Q: The target is the putative Se/S carrier protein-like domain-containing protein from Clostridiaceae. The site mixes a helix carrying both acids and lysines with small polar loops and a little exposed greasy surface. What does that ask of a binder?

A: It has to answer charges of both signs at close quarters, satisfy the polar loops, and still bury something greasy. A side chain that suits one neighbour may offend the next.

Q: Here are the sequences, with each chain numbered sequentially from its first residue.

Target: MEEYVFITFDSTNFALQAEDYLKKNNFSVTIIPTPREVTQSCGLSIRLNSAGIDEVKEIIGTQKIKIKSIYFLKKENGFKKIEEVKLS

Starting antibody Fv, HC then LC: VH: EVQLVESGGGLVKPGGSLKLSCAASGFTFSKYIMSWVRQSPEKRLEWVATILGSGSSTYYPDSVKGRFTISRDNAKNTLYLQMSSLRSDDTAIYYCTRDRGPDGGFQYWGQGTILTVSS VL: DIVVTQSPKFMSTSAGDRVSITCKARQDFSVIMNWYQQKPGQSPKLLIYRDSNRHTGVPDRFTGSGSGTDFTLTISSVQSEDVADYFCQQDRYLPFTFGAGTKLELK

In silico complex, binder last:
Amino acid sequence: MEEYVFITFDSTNFALQAEDYLKKNNFSVTIIPTPREVTQSCGLSIRLNSAGIDEVKEIIGTQKIKIKSIYFLKKENGFKKIEEVKLS
Amino acid sequence: EVQLVESGGGLVKPGGSLKLSCAASGFTFSKYIMSWVRQSPEKRLEWVATILGSGSSTYYPDSVKGRFTISRDNAKNTLYLQMSSLRSDDTAIYYCTRDRGPDGGFQYWGQGTILTVSS
Amino acid sequence: DIVVTQSPKFMSTSAGDRVSITCKARQDFSVIMNWYQQKPGQSPKLLIYRDSNRHTGVPDRFTGSGSGTDFTLTISSVQSEDVADYFCQQDRYLPFTFGAGTKLELK
């Protein structure tokens, strides 16, 4: 079973700037290809390796990174479910 | 006042190596994502490398991956491109560019340095 | 790789004419489009970013339009200083890819 949170972006430029900011601030993140199920987003997404959704929401509130959406992904026995995380 | 000045181009035989430099001034270099873009003799533009402001990640197209290495020295305000296993189709003008924030695109370009790969 | 098809390759026109250059990405991939101008002997310069936004100092006669997969750069009244090569570049997927270019000349 695999579960993780990933962040999508409107452009590659936003994705790369977010990666730079998050790594500089000691968040453990990985660049991944955006899952094909997510449309209207750039092809790069950021997987959160250890940071939680609440920490990401705080960073968004500071306006240091510009994201499109946050998703939760669950993979189990070859089945994949992707749900958008509602931002407050 | 942003200035990007490339250097290090020249004539190299196939299979050879060469390192390009780009001196940056007029901005806080370490804050910015930097890229190399090349232009062939046929005027085609191709992105070849990107490096984050900190240097923590680099990105390449398949055409140069494994042969080219982008790097930066933030203390010297200098961007580099180490090229190896050069081929004739690497012949181009190489531009140093600064990527920028929510505006996007390759906003500032140097004047370029010419690499010719010929036997 | 997202292929961006740019047309026309060459355009000869008269001063004051309205001209359009088109770029199309693959139908199954919506992109963000930037446009560049390269005058003879010069480096490329950013004209339009994110589809329709003029970069600072770009005259109003340059208009970017379109979204998704189909994009157009329009010059409403061509001036002599607009003689250049024009390139589009998609900015949503790596690798960044450019159109093949359009050479604009005056008759």
């Amino acid at each position: 079973m695999e579960e993780y949170v990933f962040i999508t972006f409107d452009s590659t430029n936003f994705a790369l700037q977010a990666e730079d900011y998050l790594k500089k601030n000691n968040f453990s993140v990985t660049i991944i290809p955006t899952p094909r199920e997510v449309t209207q987003s750039c092809g790069l997404s950021i997987r959160l390796n250890s940071a939680g959704i609440d920490e990401v929401k705080e960073i968004i509130g500071t306006q240091k990174i510009k994201i499109k959406s946050i998703y939760f992904l669950k993979k189990e026995n070859g089945f994949k479910k992707i749900e958008e995380v509602k931002l407050s | 006042e942003v200035q990007l000045v490339e250097s290090g181009g020249g004539l190299v035989k196939p299979g050879g190596s060469l390192k390009l430099s780009c001196a940056a001034s007029g901005f806080t270099f370490s804050k910015y994502i930097m890229s190399w873009v090349r232009q062939s003799p046929e005027k085609r533009l191709e992105w070849v490398a990107t490096i984050l402001g900190s240097g923590s990640s680099t990105y390449y197209p398949d055409s140069v991956k494994g042969r080219f290495t982008i790097s930066r020295d933030n203390a010297k305000n200098t961007l580099y491109l180490q090229m190896s296993s050069l081929r004739s189709d690497d012949t181009a003008i190489y531009y140093c560019t600064r990527d920028r924030g929510p505006d996007g695109g390759f906003q500032y370009w140097g004047q370029g340095t010419i690499l010719t790969v010929s036997s | 790789d997202i292929v961006v098809t740019q047309s026309p390759k060459f355009m000869s026109t008269s001063a004051g004419d309205r001209v359009s250059i088109t770029c199309k990405a693959r139908q199954d991939f919506s992109v963000i489009m930037n446009w560049y101008q390269q005058k003879p002997g010069q480096s490329p310069k950013l004209l339009i970013y994110r589809d329709s936004n003029r970069h600072t100092g770009v005259p109003d006669r340059f208009t970017g339009s379109g979204s998704g997969t189909d994009f157009t750069l329009t010059i409403s009244s061509v001036q002599s200083e607009d003689v250049a090569d024009y390139f589009c570049q998609q900015d949503r997927y790596l690798p960044f890819t450019f159109g093949a270019g359009t050479k604009l000349e005056l008759k």

How are variants judged?

A: Structures and outcomes alike are computed, not measured: a model predicts each complex, and how well it rates the interface stands in for binding. Each variant is built on the working design, which changes only when a variant is predicted to be better.

Q: Start with HC S57A in CDR-H2, which swaps a small hydroxyl side chain for a methyl. Does this variant bind more tightly or more loosely than the working design?

A: More loosely, by prediction. The model settles on no reliable arrangement with either residue, so contacts cannot explain the drop. S57 stays.

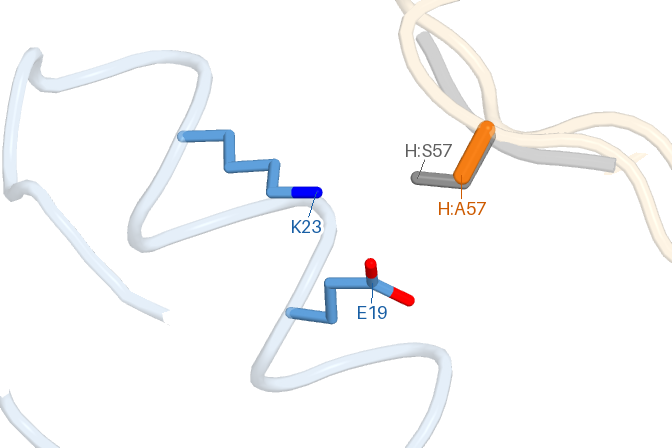
HC S57A, with the old side chain in gray, the new one in orange and target residues E19 and K23 in blue. These views use one predicted model apiece and draw its polar contacts as dashes; the text follows the consensus of the predictions, so the two can differ.

Q: Next come three replacements together: HC R100N and G105P in CDR-H3, and LC R92K in CDR-L3. With these, would the binder hold the target more firmly?

A: Yes, far more firmly, the model predicts, and all three are carried forward. A trustworthy pose now appears. LC K92 bonds through its side chain to the backbone of target Q40, lies against S41 and C42, and makes backbone bonds to T12 and G43. HC P105 rests on N13, while HC N100 has no lasting target contact. The starting pose was unclear, so the gain can't be divided among the three.

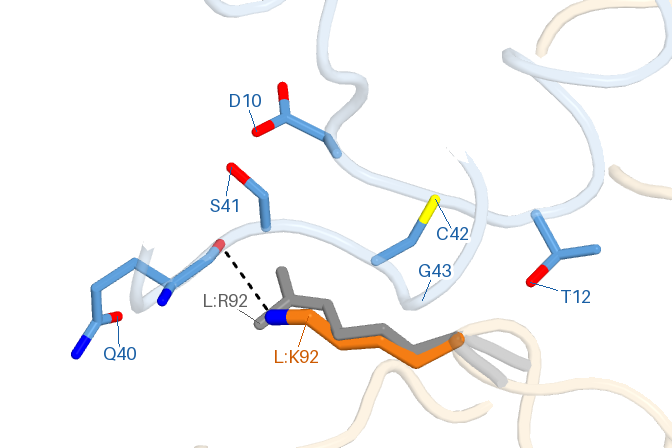
LC R92K, with target residues D10, T12, Q40, S41, C42 and G43.

Q: Is the variant with HC S54E in CDR-H2, HC D99Q in CDR-H3 and LC D91N in CDR-L3 worth pursuing for binding?

A: No, it is predicted to bind far worse. In the working design, HC S54 sits against target K24, HC D99 hydrogen-bonds to Q17, and LC D91 holds the backbone of T12 and N13. The variant yields no dependable pose. Two replacements remove a negative charge, which may matter, but the trio hides which one does the harm.

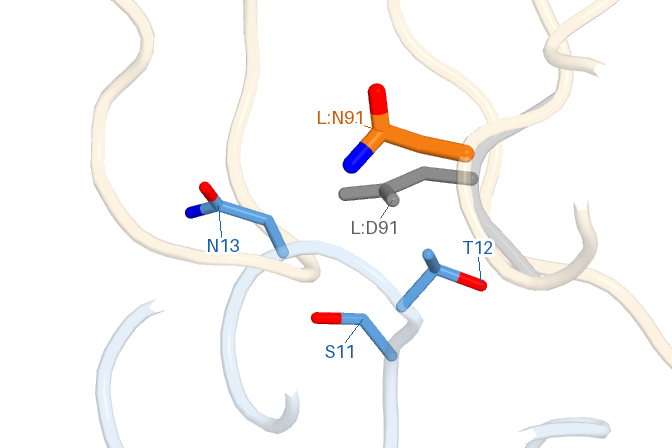
LC D91N laid onto the earlier design's pose, with target residues S11, T12 and N13.

Q: Characterise the effect of HC K31D in CDR-H1 together with LC I32F in CDR-L1 and LC D91E in CDR-L3.

A: Favourable: predicted binding improves, and all three join the working design. HC residue 31 only grazes target D20 and K24, before and after. LC I32 touched D10; F32 also covers S11 and F14. LC E91 keeps its backbone pairing with T12 but moves its side-chain bond from the T12 and N13 backbone to S11. The larger aromatic surface beside F14 probably helps, though the trio isn't separated.

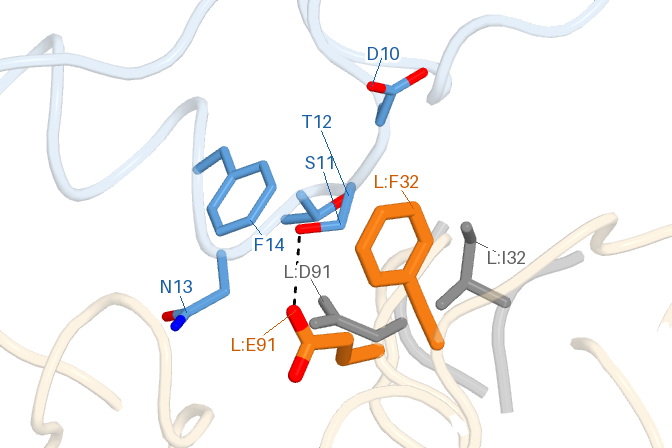
LC D91E and I32F, with target residues D10, S11, T12, N13 and F14.

Q: Do HC L52Q and S56G, both in CDR-H2, with LC F96K in CDR-L3, strengthen the hold on the target?

A: No, predicted binding gets much weaker. HC L52 had packed against target L16, E19 and D20, and LC F96 against T12 and L16; HC S56 made only slight contact with K23. No clear pose survives. Putting polar and charged groups where greasy ones met L16 is a likely cause, but the shares are unknown.

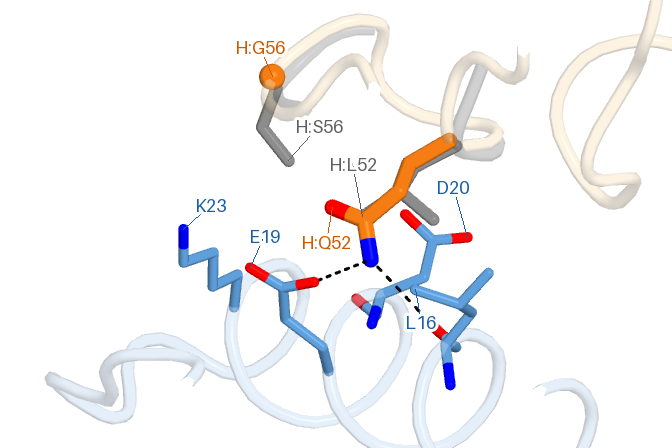
HC L52Q and S56G, with target residues L16, E19, D20 and K23.

Q: Does the variant with HC G101Y in CDR-H3, LC M33V in CDR-L1 and LC E91M in CDR-L3 bind more tightly or more loosely?

A: Much more loosely, by prediction. HC G101's backbone bond to target N13 gives way to a tyrosine lying on Q17, K64 and I65 and bonding to the backbone of Q63 and I65. LC M91 touches N13 but loses E91's bonds to S11 and T12. LC residue 33 touches nothing either way. LC F32 also leaves F14, so the new contacts may come at the expense of the old arrangement.

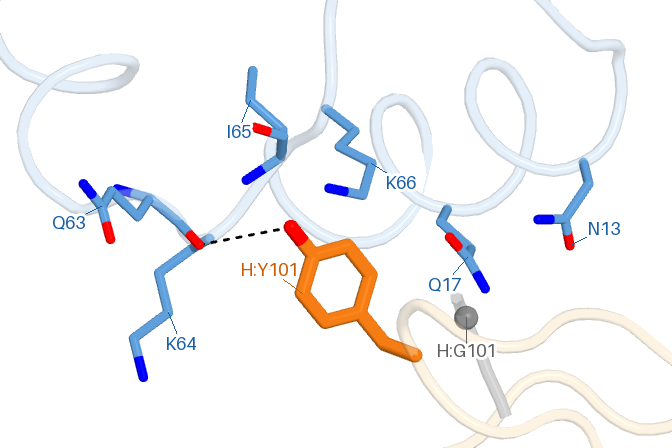
HC G101Y, with target residues N13, Q17, Q63, K64, I65 and K66.

Q: Had LC F32R in CDR-L1 been chosen, would the binder hold more firmly?

A: No, less firmly, the model predicts. R32 still lies on target D10 and S11 and gains a salt bridge to D10, but contact with F14 is gone, as is LC K92's backbone pairing with T12. The new charge pair apparently doesn't repay the lost aromatic contact.

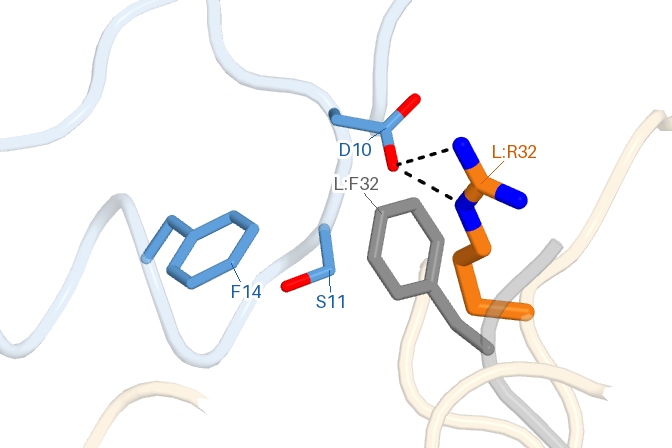
LC F32R, with target residues D10, S11 and F14.

Q: Is the variant with HC S30A in CDR-H1, LC D28S in CDR-L1 and LC F96A in CDR-L3 worth pursuing?

A: Not for binding, which is predicted to be about unchanged; the working design stands. HC residue 30 keeps its backbone bond to target K24, which doesn't need the serine side chain. LC residue 28 has no contact either way. A96 gives up F96's packing on T12 and L16, yet other backbone bonds to T12 and G43 form, perhaps offsetting the loss.

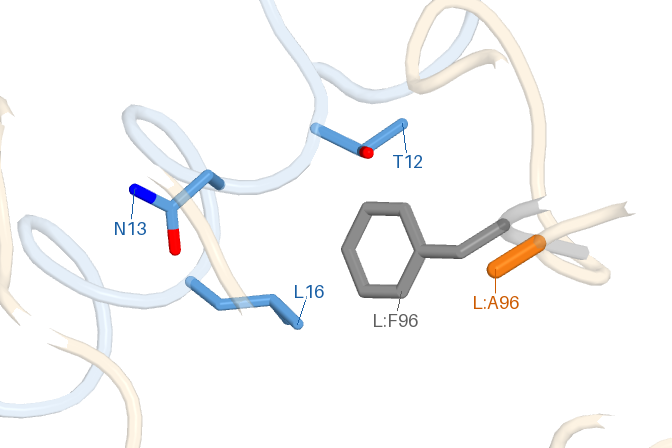
LC F96A, with target residues T12, N13 and L16.

Q: Characterise the effect of HC G101E in CDR-H3 alone.

A: Unfavourable: predicted binding suffers badly. E101 lies against target Q17 but loses glycine's backbone bond to N13, and LC K92's pairing with T12 goes too. A large charged side chain probably disturbs a spot where the backbone does the work.

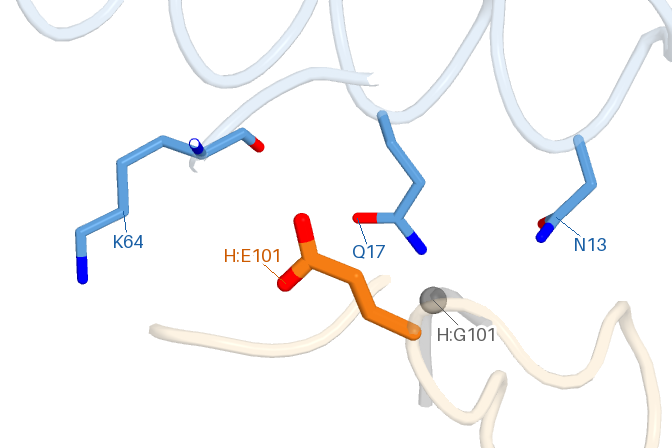
HC G101E, with target residues N13, Q17 and K64.

Q: Does HC I33F in CDR-H1 strengthen the hold?

A: No, predicted binding becomes much weaker, although F33 touches the same target residues as I33: L16, Q17 and D20. What disappears is nearby: HC D99's bonds to N13 and Q17, and HC G101's to N13. The bulkier ring may crowd CDR-H3.

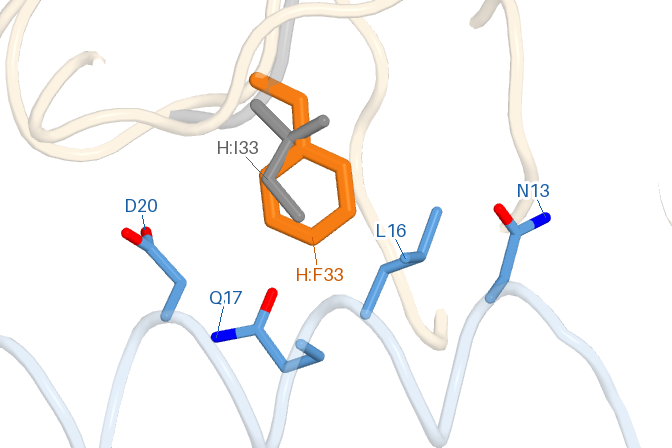
HC I33F, with target residues N13, L16, Q17 and D20.

Q: Does HC S57D in CDR-H2 make the binder tighter or looser?

A: Looser, by prediction. S57 hydrogen-bonds to both target E19 and K23. D57 forms a salt bridge with K23 but places its negative charge beside E19, and that repulsion plausibly costs more than the bridge gains.

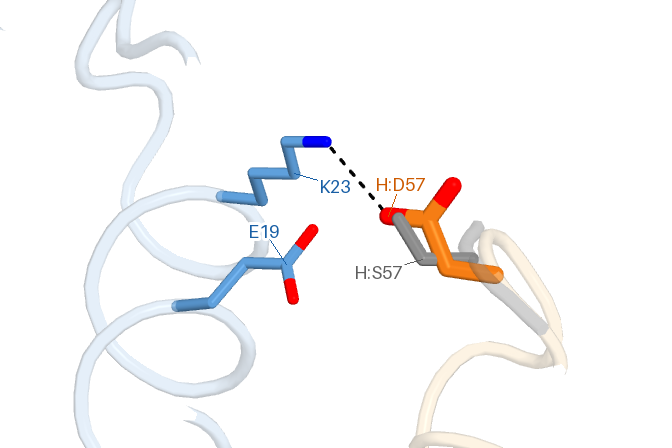
HC S57D, with target residues E19 and K23.

Q: With HC T50A and S57Y in CDR-H2 and LC D28Y in CDR-L1, would the binder hold more firmly?

A: No, far less firmly, the model predicts, and no clear pose remains. Before, HC S57 bonded to target E19 and K23, HC T50 brushed L16, and LC D28 touched nothing. Tyrosine may be too big for position 57, but the other two replacements cloud the verdict.

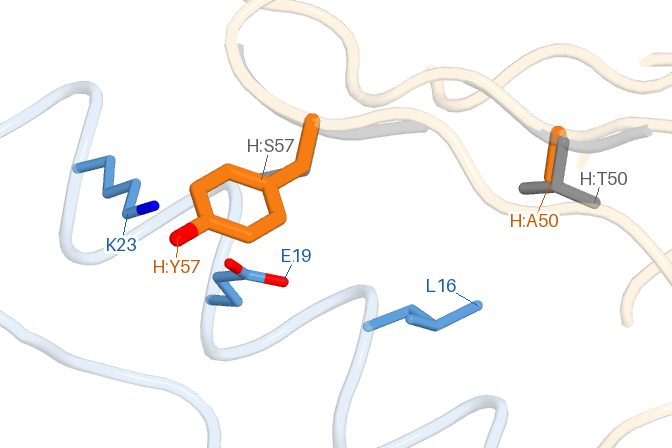
HC S57Y and T50A, with target residues L16, E19 and K23.

Q: Is the variant with HC G53W in CDR-H2, HC G104H in CDR-H3 and LC L94Y in CDR-L3 worth pursuing?

A: No, it is predicted to bind far worse, again without a reliable pose. HC G53 had given a backbone bond to target D20, HC G104 had lightly met N13, and LC L94 had packed on T12. Three bulky rings arrive at once; crowding is likely, but its location is unresolved.

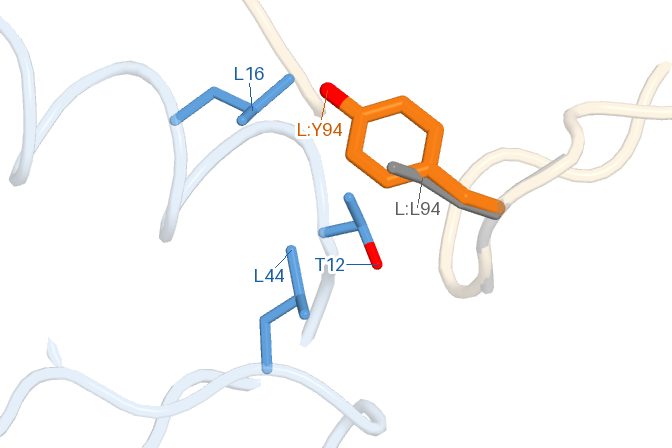
LC L94Y laid onto the earlier design's pose, with target residues T12, L16 and L44.

Q: Characterise the effect of HC G53S in CDR-H2, HC P105G in CDR-H3 and LC E91D in CDR-L3.

A: Unfavourable: predicted binding falls sharply. S53 keeps the backbone bond to target D20 and adds a side-chain one. But G105 loses P105's contact with N13, and the shorter D91 loses E91's bond to S11, keeping only the T12 pairing. HC S30 and S54 also lose backbone bonds, to K24 and D20. No single replacement can be blamed.

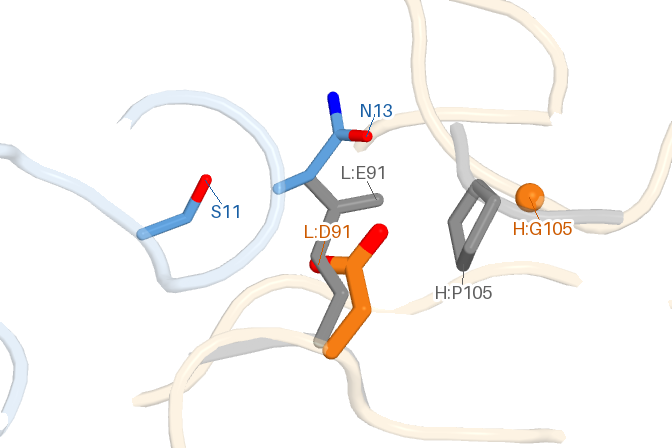
LC E91D and HC P105G, with target residues S11 and N13.

Q: Do HC G101Y and P105A in CDR-H3, with LC E91D in CDR-L3, strengthen the hold?

A: No, binding is predicted to weaken. Y101 trades glycine's bond to target N13 for contact with Q17 and a bond to the K64 backbone. A105 barely meets N13, and D91 again misses S11. HC D103 gains a salt bridge to K66, but LC F32 leaves F14. The new bonds evidently don't compensate, though the trio leaves the cause open.

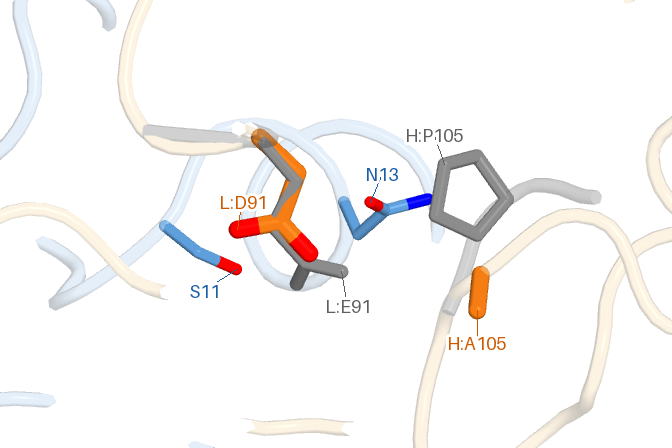
LC E91D and HC P105A, with target residues S11 and N13.

Q: Does the variant with HC S54H and S56A in CDR-H2 and LC E91L in CDR-L3 bind more tightly or more loosely?

A: Much more loosely, by prediction. H54 keeps S54's backbone bond to target D20 but shifts its packing from K24 to D20 and K23. A56 loses a faint touch on K23. L91 keeps the T12 pairing but, having no polar group, cannot replace E91's bond to S11. Any of these may contribute.

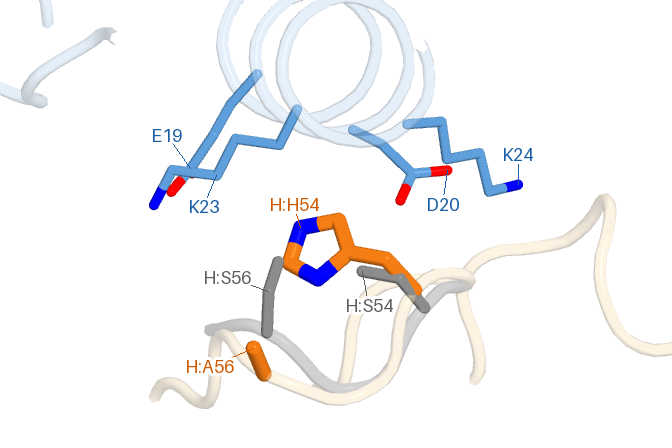
HC S54H and S56A, with target residues E19, D20, K23 and K24.

Q: With HC T50M in CDR-H2, LC F32Q in CDR-L1 and LC L94T in CDR-L3, would the binder hold more firmly?

A: No, far less firmly, the model predicts, with no trustworthy pose. HC T50 had only skimmed target L16, but LC F32 had covered D10, S11 and F14, and LC L94 had packed on T12. Swapping two greasy side chains for polar ones probably hurts, though the shares are unresolved.

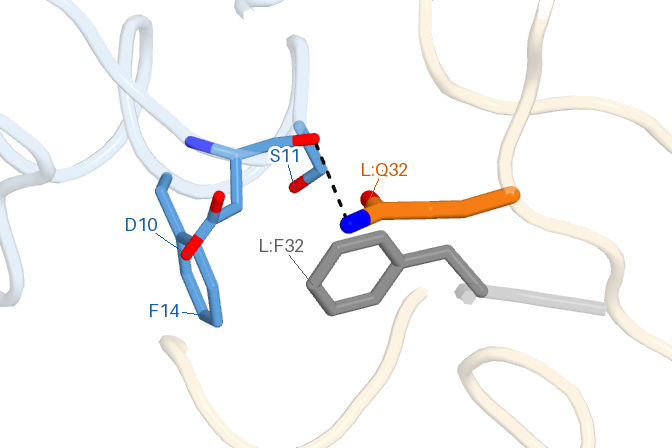
LC F32Q, with target residues D10, S11 and F14.

Q: Is LC F29V in CDR-L1 worth pursuing for binding?

A: Yes, it is predicted to bind better, and V29 is carried forward. Neither residue touches the target, so any effect is indirect. Elsewhere, HC G101 adds a backbone bond to target Q17 and HC P102 packs on F14 and K66, while HC P105 leaves N13 and LC E91 loses its S11 bond. The contacts don't say why a smaller side chain here brings this about.

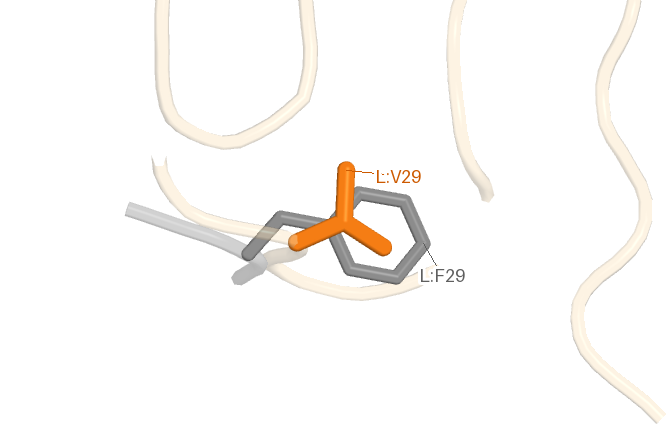
LC F29V, with no target residue close enough to be drawn.

Q: Which design is best overall?

A: This last one, predicted to bind far better than the start. It carries HC K31D, R100N and G105P, and LC F29V, I32F, D91E and R92K.

Final design, HC then LC: VH: EVQLVESGGGLVKPGGSLKLSCAASGFTFSDYIMSWVRQSPEKRLEWVATILGSGSSTYYPDSVKGRFTISRDNAKNTLYLQMSSLRSDDTAIYYCTRDNGPDGPFQYWGQGTILTVSS VL: DIVVTQSPKFMSTSAGDRVSITCKARQDVSVFMNWYQQKPGQSPKLLIYRDSNRHTGVPDRFTGSGSGTDFTLTISSVQSEDVADYFCQQEKYLPFTFGAGTKLELK

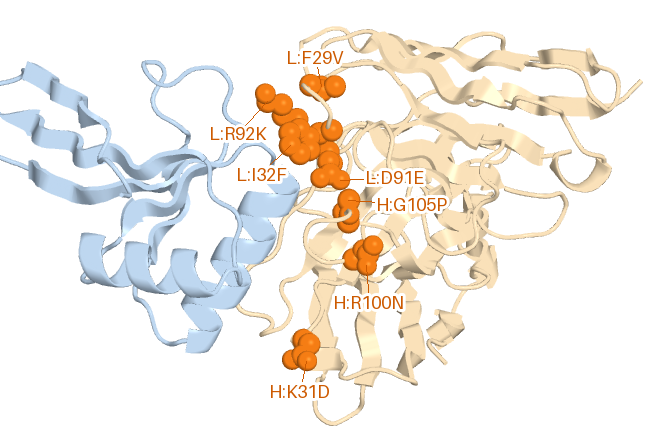
The whole final complex, with the target pale blue, the binder pale orange and the side chains that differ from the start shown as orange spheres.

Q: So what does this target want from a binder?

A: The predictions favor a greasy patch framed by precise polar contacts. On HC, I33 and L52 meet the helix around target L16, E19 and D20. Phenylalanine at 33 fares badly alone; glutamine at 52 fails only in company. Position 57 favors a small, neutral hydroxyl between E19 and K23: aspartate alone is worse, and tyrosine fails in a group.

HC G101 is best left as glycine, since glutamate alone and tyrosine in two groups all do worse. HC G53 also works through its backbone, though its replacements were never tested alone.

On LC, position 32 favors an aromatic ring over target D10, S11 and F14; arginine is worse despite its salt bridge. K92 suits the T12 and Q40 region, and glutamate is the best choice seen at 91, though neither was isolated and E91's bond to S11 is absent from the final design. F96 packs on T12 and L16, yet alanine is tolerated in one group, while lysine appears in a failed one.

Above all, avoid bulk where glycine's backbone makes the contact, and don't count on a new salt bridge to repay lost packing or a like charge nearby.